# Editing a nanobody against a scallop glutathione S-transferase

The surface this nanobody covers is a patchwork of helices and loops on glutathione S-transferase 1 from Pectinidae, the scallop family. Aromatic side chains share it with lysines and acidic residues, and it extends to the end of the target chain. All structures and binding changes here are computed predictions, with nothing measured.

The target sequence, possibly one domain of the protein: MPKYKVTYFESAGRAELTRLALCVAKQPFEDVRLKPEEWALQKESTPQGMLPILEVDEHIICQSGAMVRYIAREYGLYGNGNTENTEVDVILETTEDFVKDLIKFFYEKDPDKKTEAIKNFFDTTLPKFVAIYYEILCNNNGGNGWMVGSTVTIADLYVFSIFDGIKSFYGDDAVKAYTGNEKLEAHCKRVTEIPEIKNWLQRRPKE

The starting nanobody, 113 residues long: DVQLQASGGGSVQAGGSLRLSCVASQNTLEDFDVGWYRQVPGSQRERVALIIGKIIIYAGSVEGRFTISRDNAKNSIYLQMNNLKPEDSAVYYCRAIDEESYWGQGTQVTVSS

In silico complex, binder last:
Amino acid sequence: MPKYKVTYFESAGRAELTRLALCVAKQPFEDVRLKPEEWALQKESTPQGMLPILEVDEHIICQSGAMVRYIAREYGLYGNGNTENTEVDVILETTEDFVKDLIKFFYEKDPDKKTEAIKNFFDTTLPKFVAIYYEILCNNNGGNGWMVGSTVTIADLYVFSIFDGIKSFYGDDAVKAYTGNEKLEAHCKRVTEIPEIKNWLQRRPKE
Amino acid sequence: DVQLQASGGGSVQAGGSLRLSCVASQNTLEDFDVGWYRQVPGSQRERVALIIGKIIIYAGSVEGRFTISRDNAKNSIYLQMNNLKPEDSAVYYCRAIDEESYWGQGTQVTVSS
């Protein structure tokens, strides 16, 4: 059994998808969360000077997308065959676009421009991506299962994780387009009812 | 990095008021979004109030009773808590936010019946 260690900052952030994947795979892992001063001491020892990293025994994997895909390939969380693998990648890359729009607010220093960007994101961008995820879900097994194929994949975990993060930060009303969608709400519940996910969500460090 | 120091907690009778303060050091707050959170033992932290740009968000349970403010000249964040109720008893944390989150240590608020 490989020894897994995930290292990131004191948050869910870019490491959370890998943590969720390890939980679903039933793989114990060390969850290392660095304070800024601890990171300053370790930065030069990481492959690209960045977090997160995943250690698999003596090997170090960087890049959050590569880390989670490594776990997904190893434990059957990536779909079956090239077509389903590609469908998973479409959702992951779509979700990266969504995240990119989400995080750019934090770099805007003008309060008026920041306020306008946040309003546009919740009024326009978020409903657009909800519609995309709804269509994907409904085109797979009538929307009553997973995003891809017949079993859970990292695509399901990523969509769940992003909306969970938005809800935690901005509040329940911010994601009402998502939670008010009957199919996506049911999908979210399917993810949270996975025993290892349910247990992780209860015991994970507070942000 | 920013370091946050929260203060102003204490014990008060229901219907009373408290003002929490949070002072930043090591960096200025003016480039951060800011907020107050609270936690009862055994529960997750809940957002009480948050300032993002010019948007202010309150938890429904405190709206109309609590007011968040910031004073960039004093590098400080405040939470004015009026008409306190026993269910407001918790450890209160201030938070500063850019692409990462920075938390103060908690200050205990206890509201007796």

Numbering runs sequentially along each chain and follows no antibody scheme. Each candidate is built on the best design so far, called the baseline, and compared with it.

## 1. Position 98

Q: What does p.Asp98Ile do in the binder's CDR3?

A: It is expected to reduce affinity, and the starting design remains the baseline. Asp98 only grazes the target's Phe106. A hydrophobic residue might seem a natural partner for that ring, but with isoleucine the model cannot place the nanobody confidently. So faint a contact does not explain the loss; the aspartate may help shape the loop.

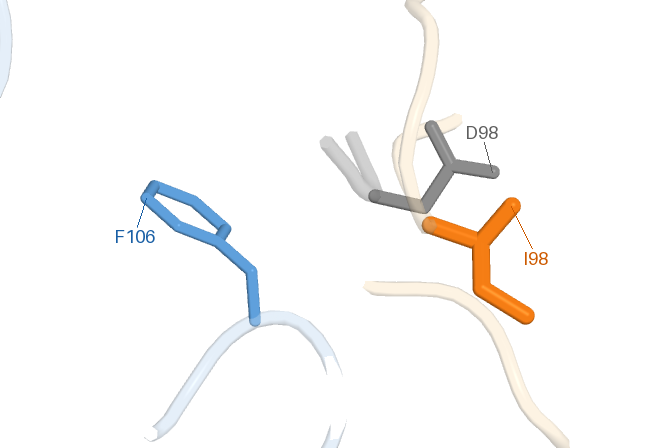
The p.Asp98Ile edit near Phe106, with the old side chain in gray, the new one in orange and the target in blue. These views use one predicted model apiece and draw its polar contacts as dashes; the discussion ignores those that don't recur across predictions.

## 2. Position 100

Q: How does the candidate with p.Glu100Phe, in CDR3, fare?

A: Computed binding goes up sharply, and this becomes the baseline. Glu100 rests against the target's Phe9, whereas Phe100 keeps that contact and also reaches Pro36 and Trp39. Aromatic rings and a proline make a poor setting for a charged carboxylate and a good one for a phenyl ring, which probably explains the gain. Elsewhere, the binder's Asp33 stops packing against the target's Lys114, though their salt bridge survives.

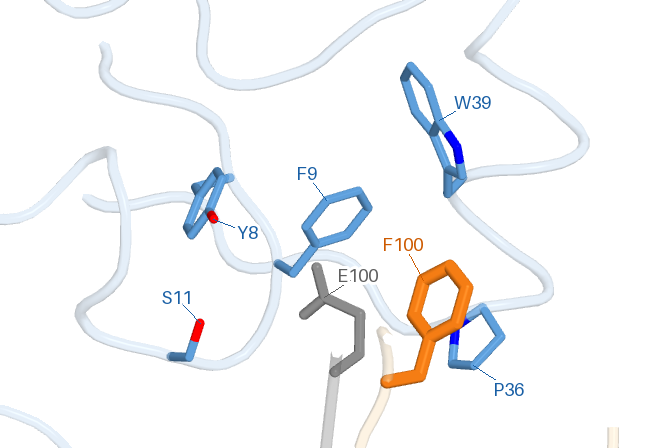
The p.Glu100Phe edit with the target's Tyr8, Phe9, Ser11, Pro36 and Trp39.

## 3. Positions 31 and 54

Q: What comes of pairing p.Asp31Gly in CDR1 with p.Lys54His in CDR2?

A: The pair outperforms the baseline in silico, and both edits carry forward. Asp31 lies against the target's Lys109, which Gly31 hardly reaches. Lys54 packs against the target's Pro111 and Asp112, forms a salt bridge with Asp112, and hydrogen-bonds through its backbone to Thr115.

His54 trades the salt bridge for a hydrogen bond, keeps the other contacts and adds packing against Thr115. A compact polar ring may fit this helix better than a flexible lysine, but neither edit is tested alone, so neither can claim the credit.

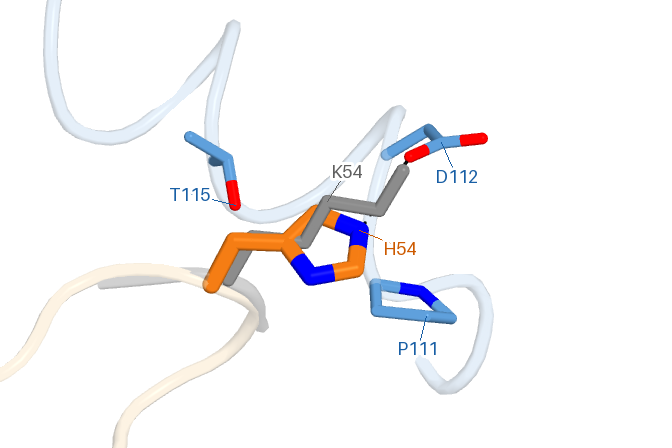
The p.Lys54His edit with the target's Pro111, Asp112 and Thr115.

## 4. Position 50

Q: Does p.Leu50Met in CDR2 change the prediction?

A: Computed binding stays about level, so Leu50 is kept. Both side chains lie against the target's Phe169, while the binder's Ile52 loses touch with the target's Ile118 in this candidate. Leucine and methionine are similar in size and hydrophobicity, and the ring appears to accept either.

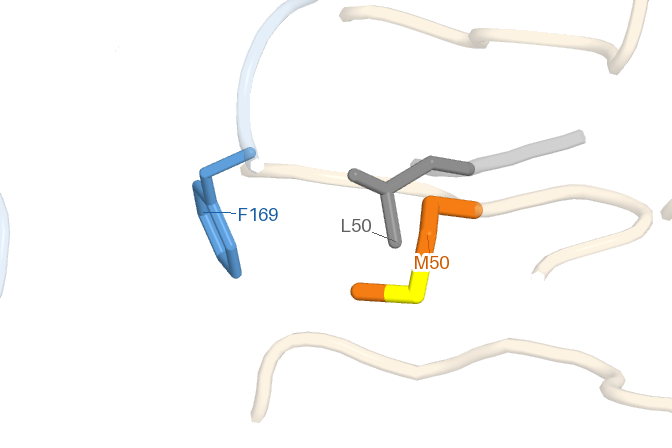
The p.Leu50Met edit beside the target's Phe169.

## 5. Position 95

Q: What happens with p.Arg95Asp at the base of CDR3?

A: The candidate scores far below the baseline in silico and is dropped. In the baseline, Arg95 only brushes the target's Phe169 and Glu207. With aspartate, no reliable binding arrangement emerges. Reversing the charge near Glu207 could cause repulsion, or the arginine could support the binder's own loops, but these light contacts cannot settle the matter.

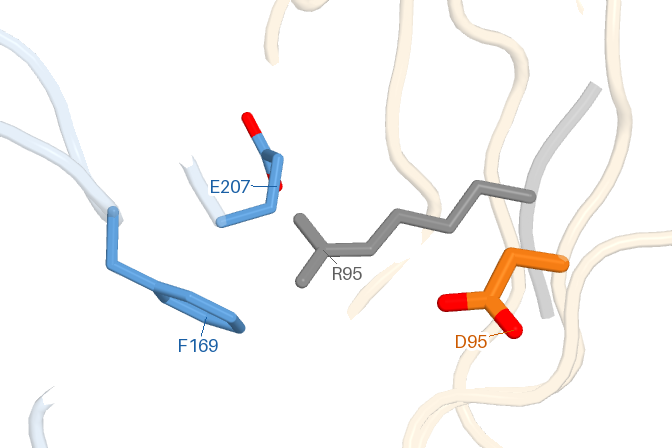
The p.Arg95Asp edit with the target's Phe169 and Glu207.

## 6. Positions 52 and 102

Q: How do p.Ile52Glu in CDR2 and p.Tyr102Leu in CDR3 perform together?

A: They are expected to reduce affinity, and neither is kept. In the baseline, Ile52 sits among the target's Lys114, Ile118, Phe169 and Tyr170. Glu52 loses Phe169, keeps the others and gains a hydrogen bond to Tyr170. Meanwhile, the packing of Tyr102 against the target's Pro36 fades to a graze with leucine. Placing a charge in largely hydrophobic surroundings may cost more than the hydrogen bond repays, although either edit could be responsible.

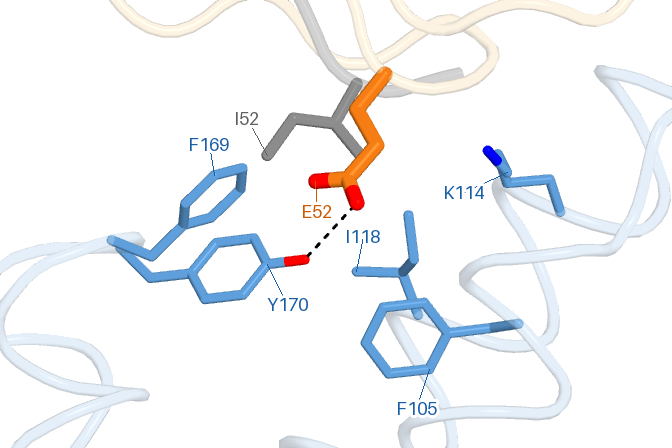
The p.Ile52Glu edit with the target's Phe105, Lys114, Ile118, Phe169 and Tyr170.

## 7. Position 29

Q: What is the effect of p.Leu29Ile in CDR1?

A: Predicted affinity is essentially unchanged, and the baseline stands. Neither leucine nor isoleucine makes lasting contact with the target here, so swapping one isomer for the other offers the interface little.

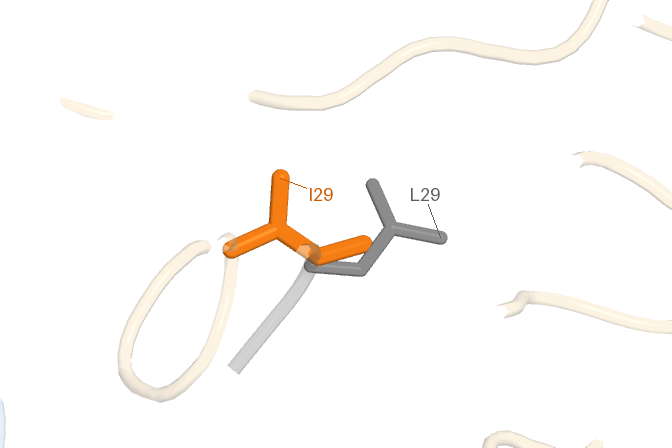
The p.Leu29Ile edit, with no target residue close enough to be drawn.

## 8. Position 52

Q: Where does p.Ile52Thr in CDR2 leave the design?

A: It is expected to enhance affinity, and it joins the baseline. Thr52 still packs against the target's Ile118 but gives up the contacts that isoleucine makes with Lys114, Phe169 and Tyr170. The contacts alone do not explain this improvement. One possibility is that the site is crowded and prefers a small, uncharged side chain, which would also fit the poorer result for the candidate carrying Glu52.

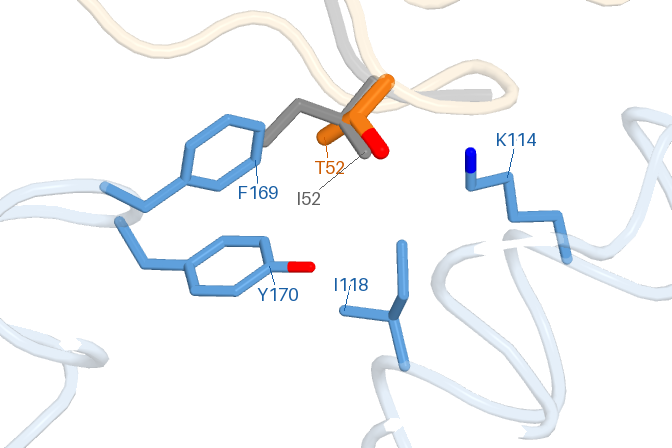
The p.Ile52Thr edit with the target's Lys114, Ile118, Phe169 and Tyr170.

## 9. Positions 32 and 99

Q: What follows from combining p.Phe32Asp in CDR1 with p.Glu99Arg in CDR3?

A: The candidate ties with the baseline in silico and is set aside. Phe32 has no stable target contact, while Asp32 forms a salt bridge with the target's Lys109. Position 99 just skims the target's Tyr107 with either charge. From this pair alone, both edits could be neutral, or their effects could cancel.

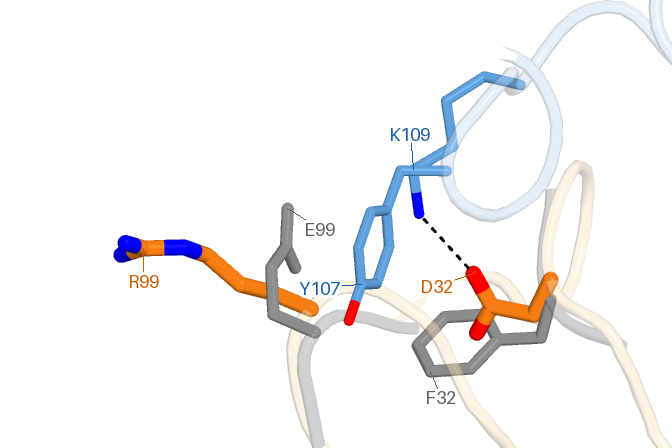
The p.Glu99Arg and p.Phe32Asp edits with the target's Tyr107 and Lys109.

## 10. Position 32

Q: What does p.Phe32Asp do on its own?

A: Computed binding again holds steady, so Phe32 stays. The salt bridge from Asp32 to the target's Lys109 reappears without a clear benefit. An exposed ion pair often gains little because both partners are already well solvated, and that may be the case here. The result also suggests that p.Glu99Arg is close to neutral.

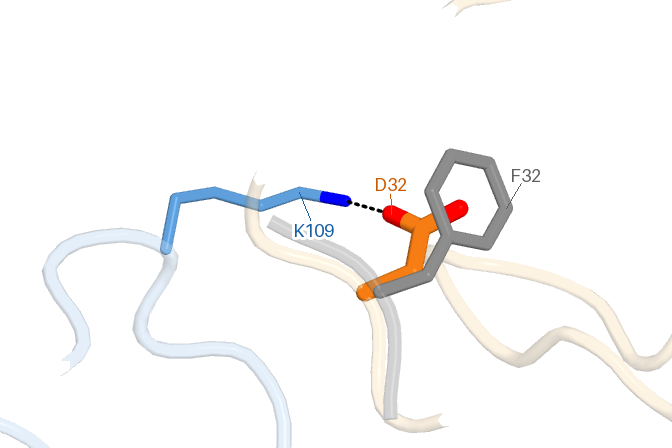
The p.Phe32Asp edit beside the target's Lys109.

## 11. Positions 33 and 95

Q: How does the design respond to p.Asp33Pro in CDR1 plus p.Arg95Thr in CDR3?

A: Computed binding goes down steeply, and both edits are discarded. The baseline has a salt bridge from Asp33 to the target's Lys114, with Arg95 lightly touching Phe169 and Glu207. The candidate cannot be positioned on the target with confidence. Proline removes a charge and constrains the backbone, while threonine removes the same arginine whose replacement was so costly in candidate 5. Either could account for the drop.

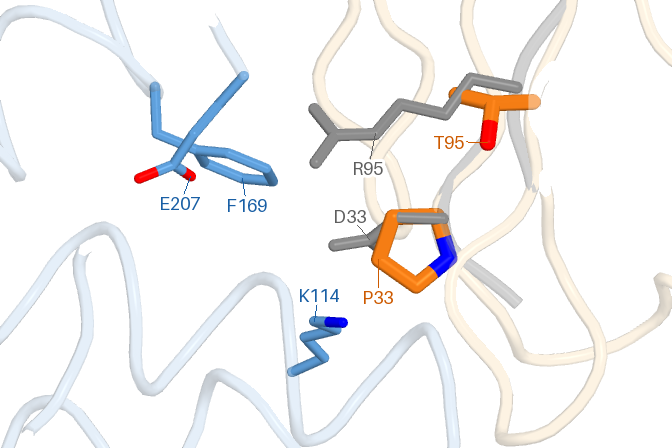
The p.Asp33Pro and p.Arg95Thr edits laid onto the baseline's pose, with the target's Lys114, Phe169 and Glu207.

## 12. Position 102

Q: Does p.Tyr102Phe in CDR3 make a difference?

A: The two designs are about even in silico, and Tyr102 is retained. Without the hydroxyl, packing against the target's Pro36 dwindles to a light touch, so that contact seems dispensable. This hints that Glu52 is the costlier edit in candidate 6, though leucine at 102 also removes the ring and is not tested alone.

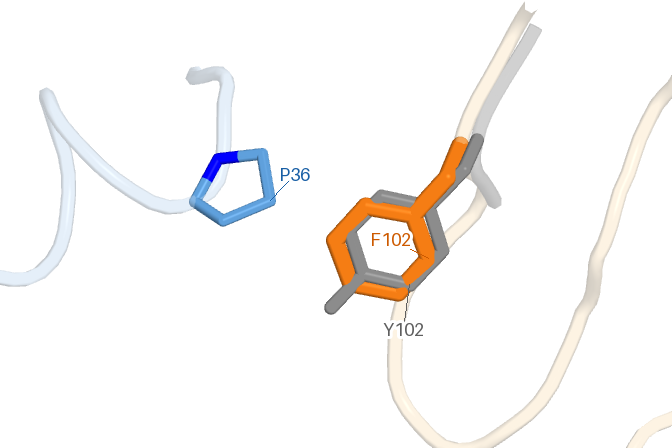
The p.Tyr102Phe edit beside the target's Pro36.

## 13. Position 33

Q: What is the outcome of p.Asp33Ser in CDR1?

A: This candidate underperforms in silico, so Asp33 remains. Serine replaces the salt bridge to the target's Lys114 with a hydrogen bond. A new salt bridge appears between the binder's Asp98 and the target's Lys109, but it does not make up the difference. The likely reading is that Lys114 wants a negatively charged partner, consistent with the loss in the candidate carrying Pro33.

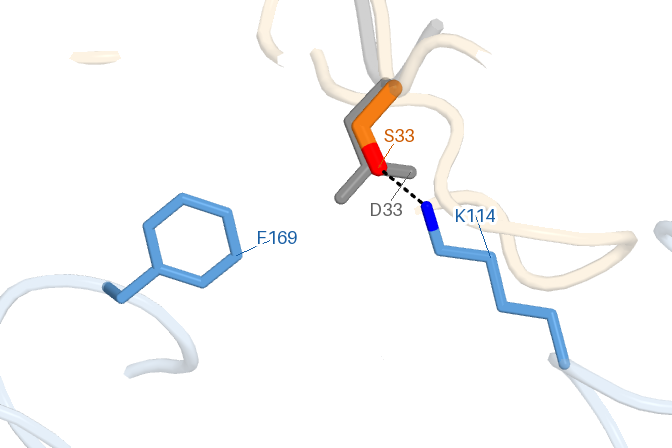
The p.Asp33Ser edit with the target's Lys114 and Phe169.

## 14. Position 53

Q: What does p.Gly53Asn do in CDR2?

A: It is expected to reduce affinity greatly and is not adopted. Gly53 sits just within reach of the target's Pro111, Lys114 and Thr115, and with asparagine the placement of the nanobody becomes uncertain. There may be no room for a side chain against this helix, or the turn may need glycine's backbone freedom.

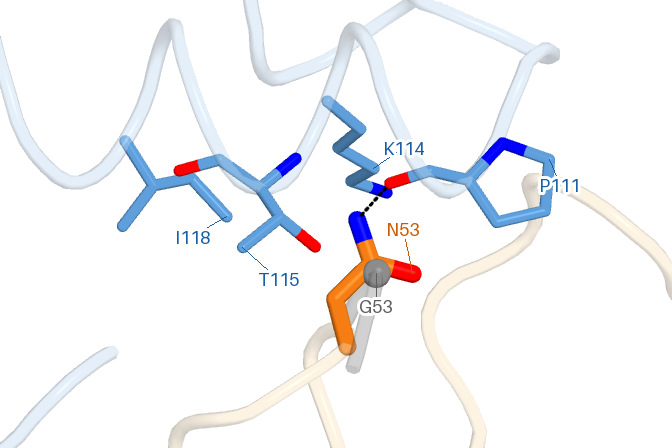
The p.Gly53Asn edit with the target's Pro111, Lys114, Thr115 and Ile118.

## 15. Positions 32 and 56

Q: How does p.Phe32Asp in CDR1 fare alongside p.Ile56Lys in CDR2?

A: Predicted affinity hardly moves, and the baseline is unchanged. Asp32 again pairs with the target's Lys109, and the binder's Asp33 gains packing against the target's Phe169. Position 56 makes no persistent target contact as either isoleucine or lysine, which probably explains why it tolerates the charge.

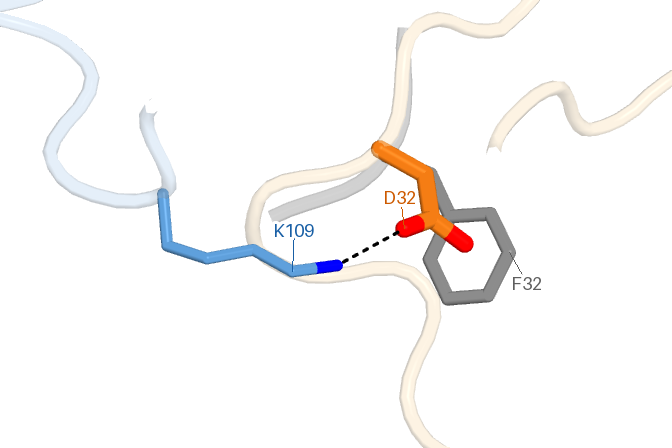
The p.Phe32Asp edit with the target's Lys109.

## The best design

The best design is candidate 8, carrying p.Asp31Gly, p.Ile52Thr, p.Lys54His and p.Glu100Phe. It scores far above the starting nanobody in silico, and its interface is predicted with confidence.

Its sequence: DVQLQASGGGSVQAGGSLRLSCVASQNTLEGFDVGWYRQVPGSQRERVALITGHIIIYAGSVEGRFTISRDNAKNSIYLQMNNLKPEDSAVYYCRAIDEFSYWGQGTQVTVSS

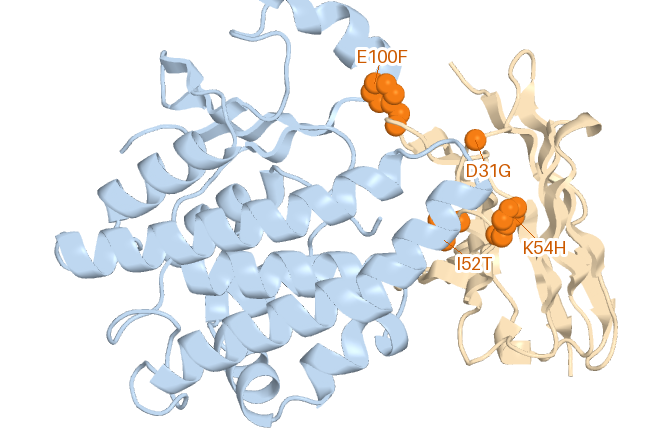
The whole final complex, with the target in pale blue, the binder in pale orange and the side chains that differ from the start as orange spheres.

## What this target wants from a binder

The predictions most clearly favor an aromatic ring at binder position 100, against the target's Phe9, Pro36 and Trp39. Along the target helix from Pro111 to Ile118, they favor an acidic residue at 33 for Lys114, a small uncharged one at 52 and glycine at 53. Histidine at 54 packs and hydrogen-bonds there too, though its benefit is seen only together with Gly31.

Hydrophobic binder residues cover much of the remaining modelled interface: Leu50 and Ile97 meet the target's Phe169, Ile55 meets Ile118, and Ile57 meets Tyr170. From the framework, Arg47 hydrogen-bonds to the target backbone at Ser168 and Phe169. Of these positions only 50 is varied, and methionine serves about as well.

The predictions favor keeping the binder's Arg95 and Asp98 despite their faint contacts, and an added salt bridge to the target's Lys109 earns no clear gain. They argue against losing the charge at binder position 33, adding a side chain at 53 and, more tentatively, placing a charge at 52.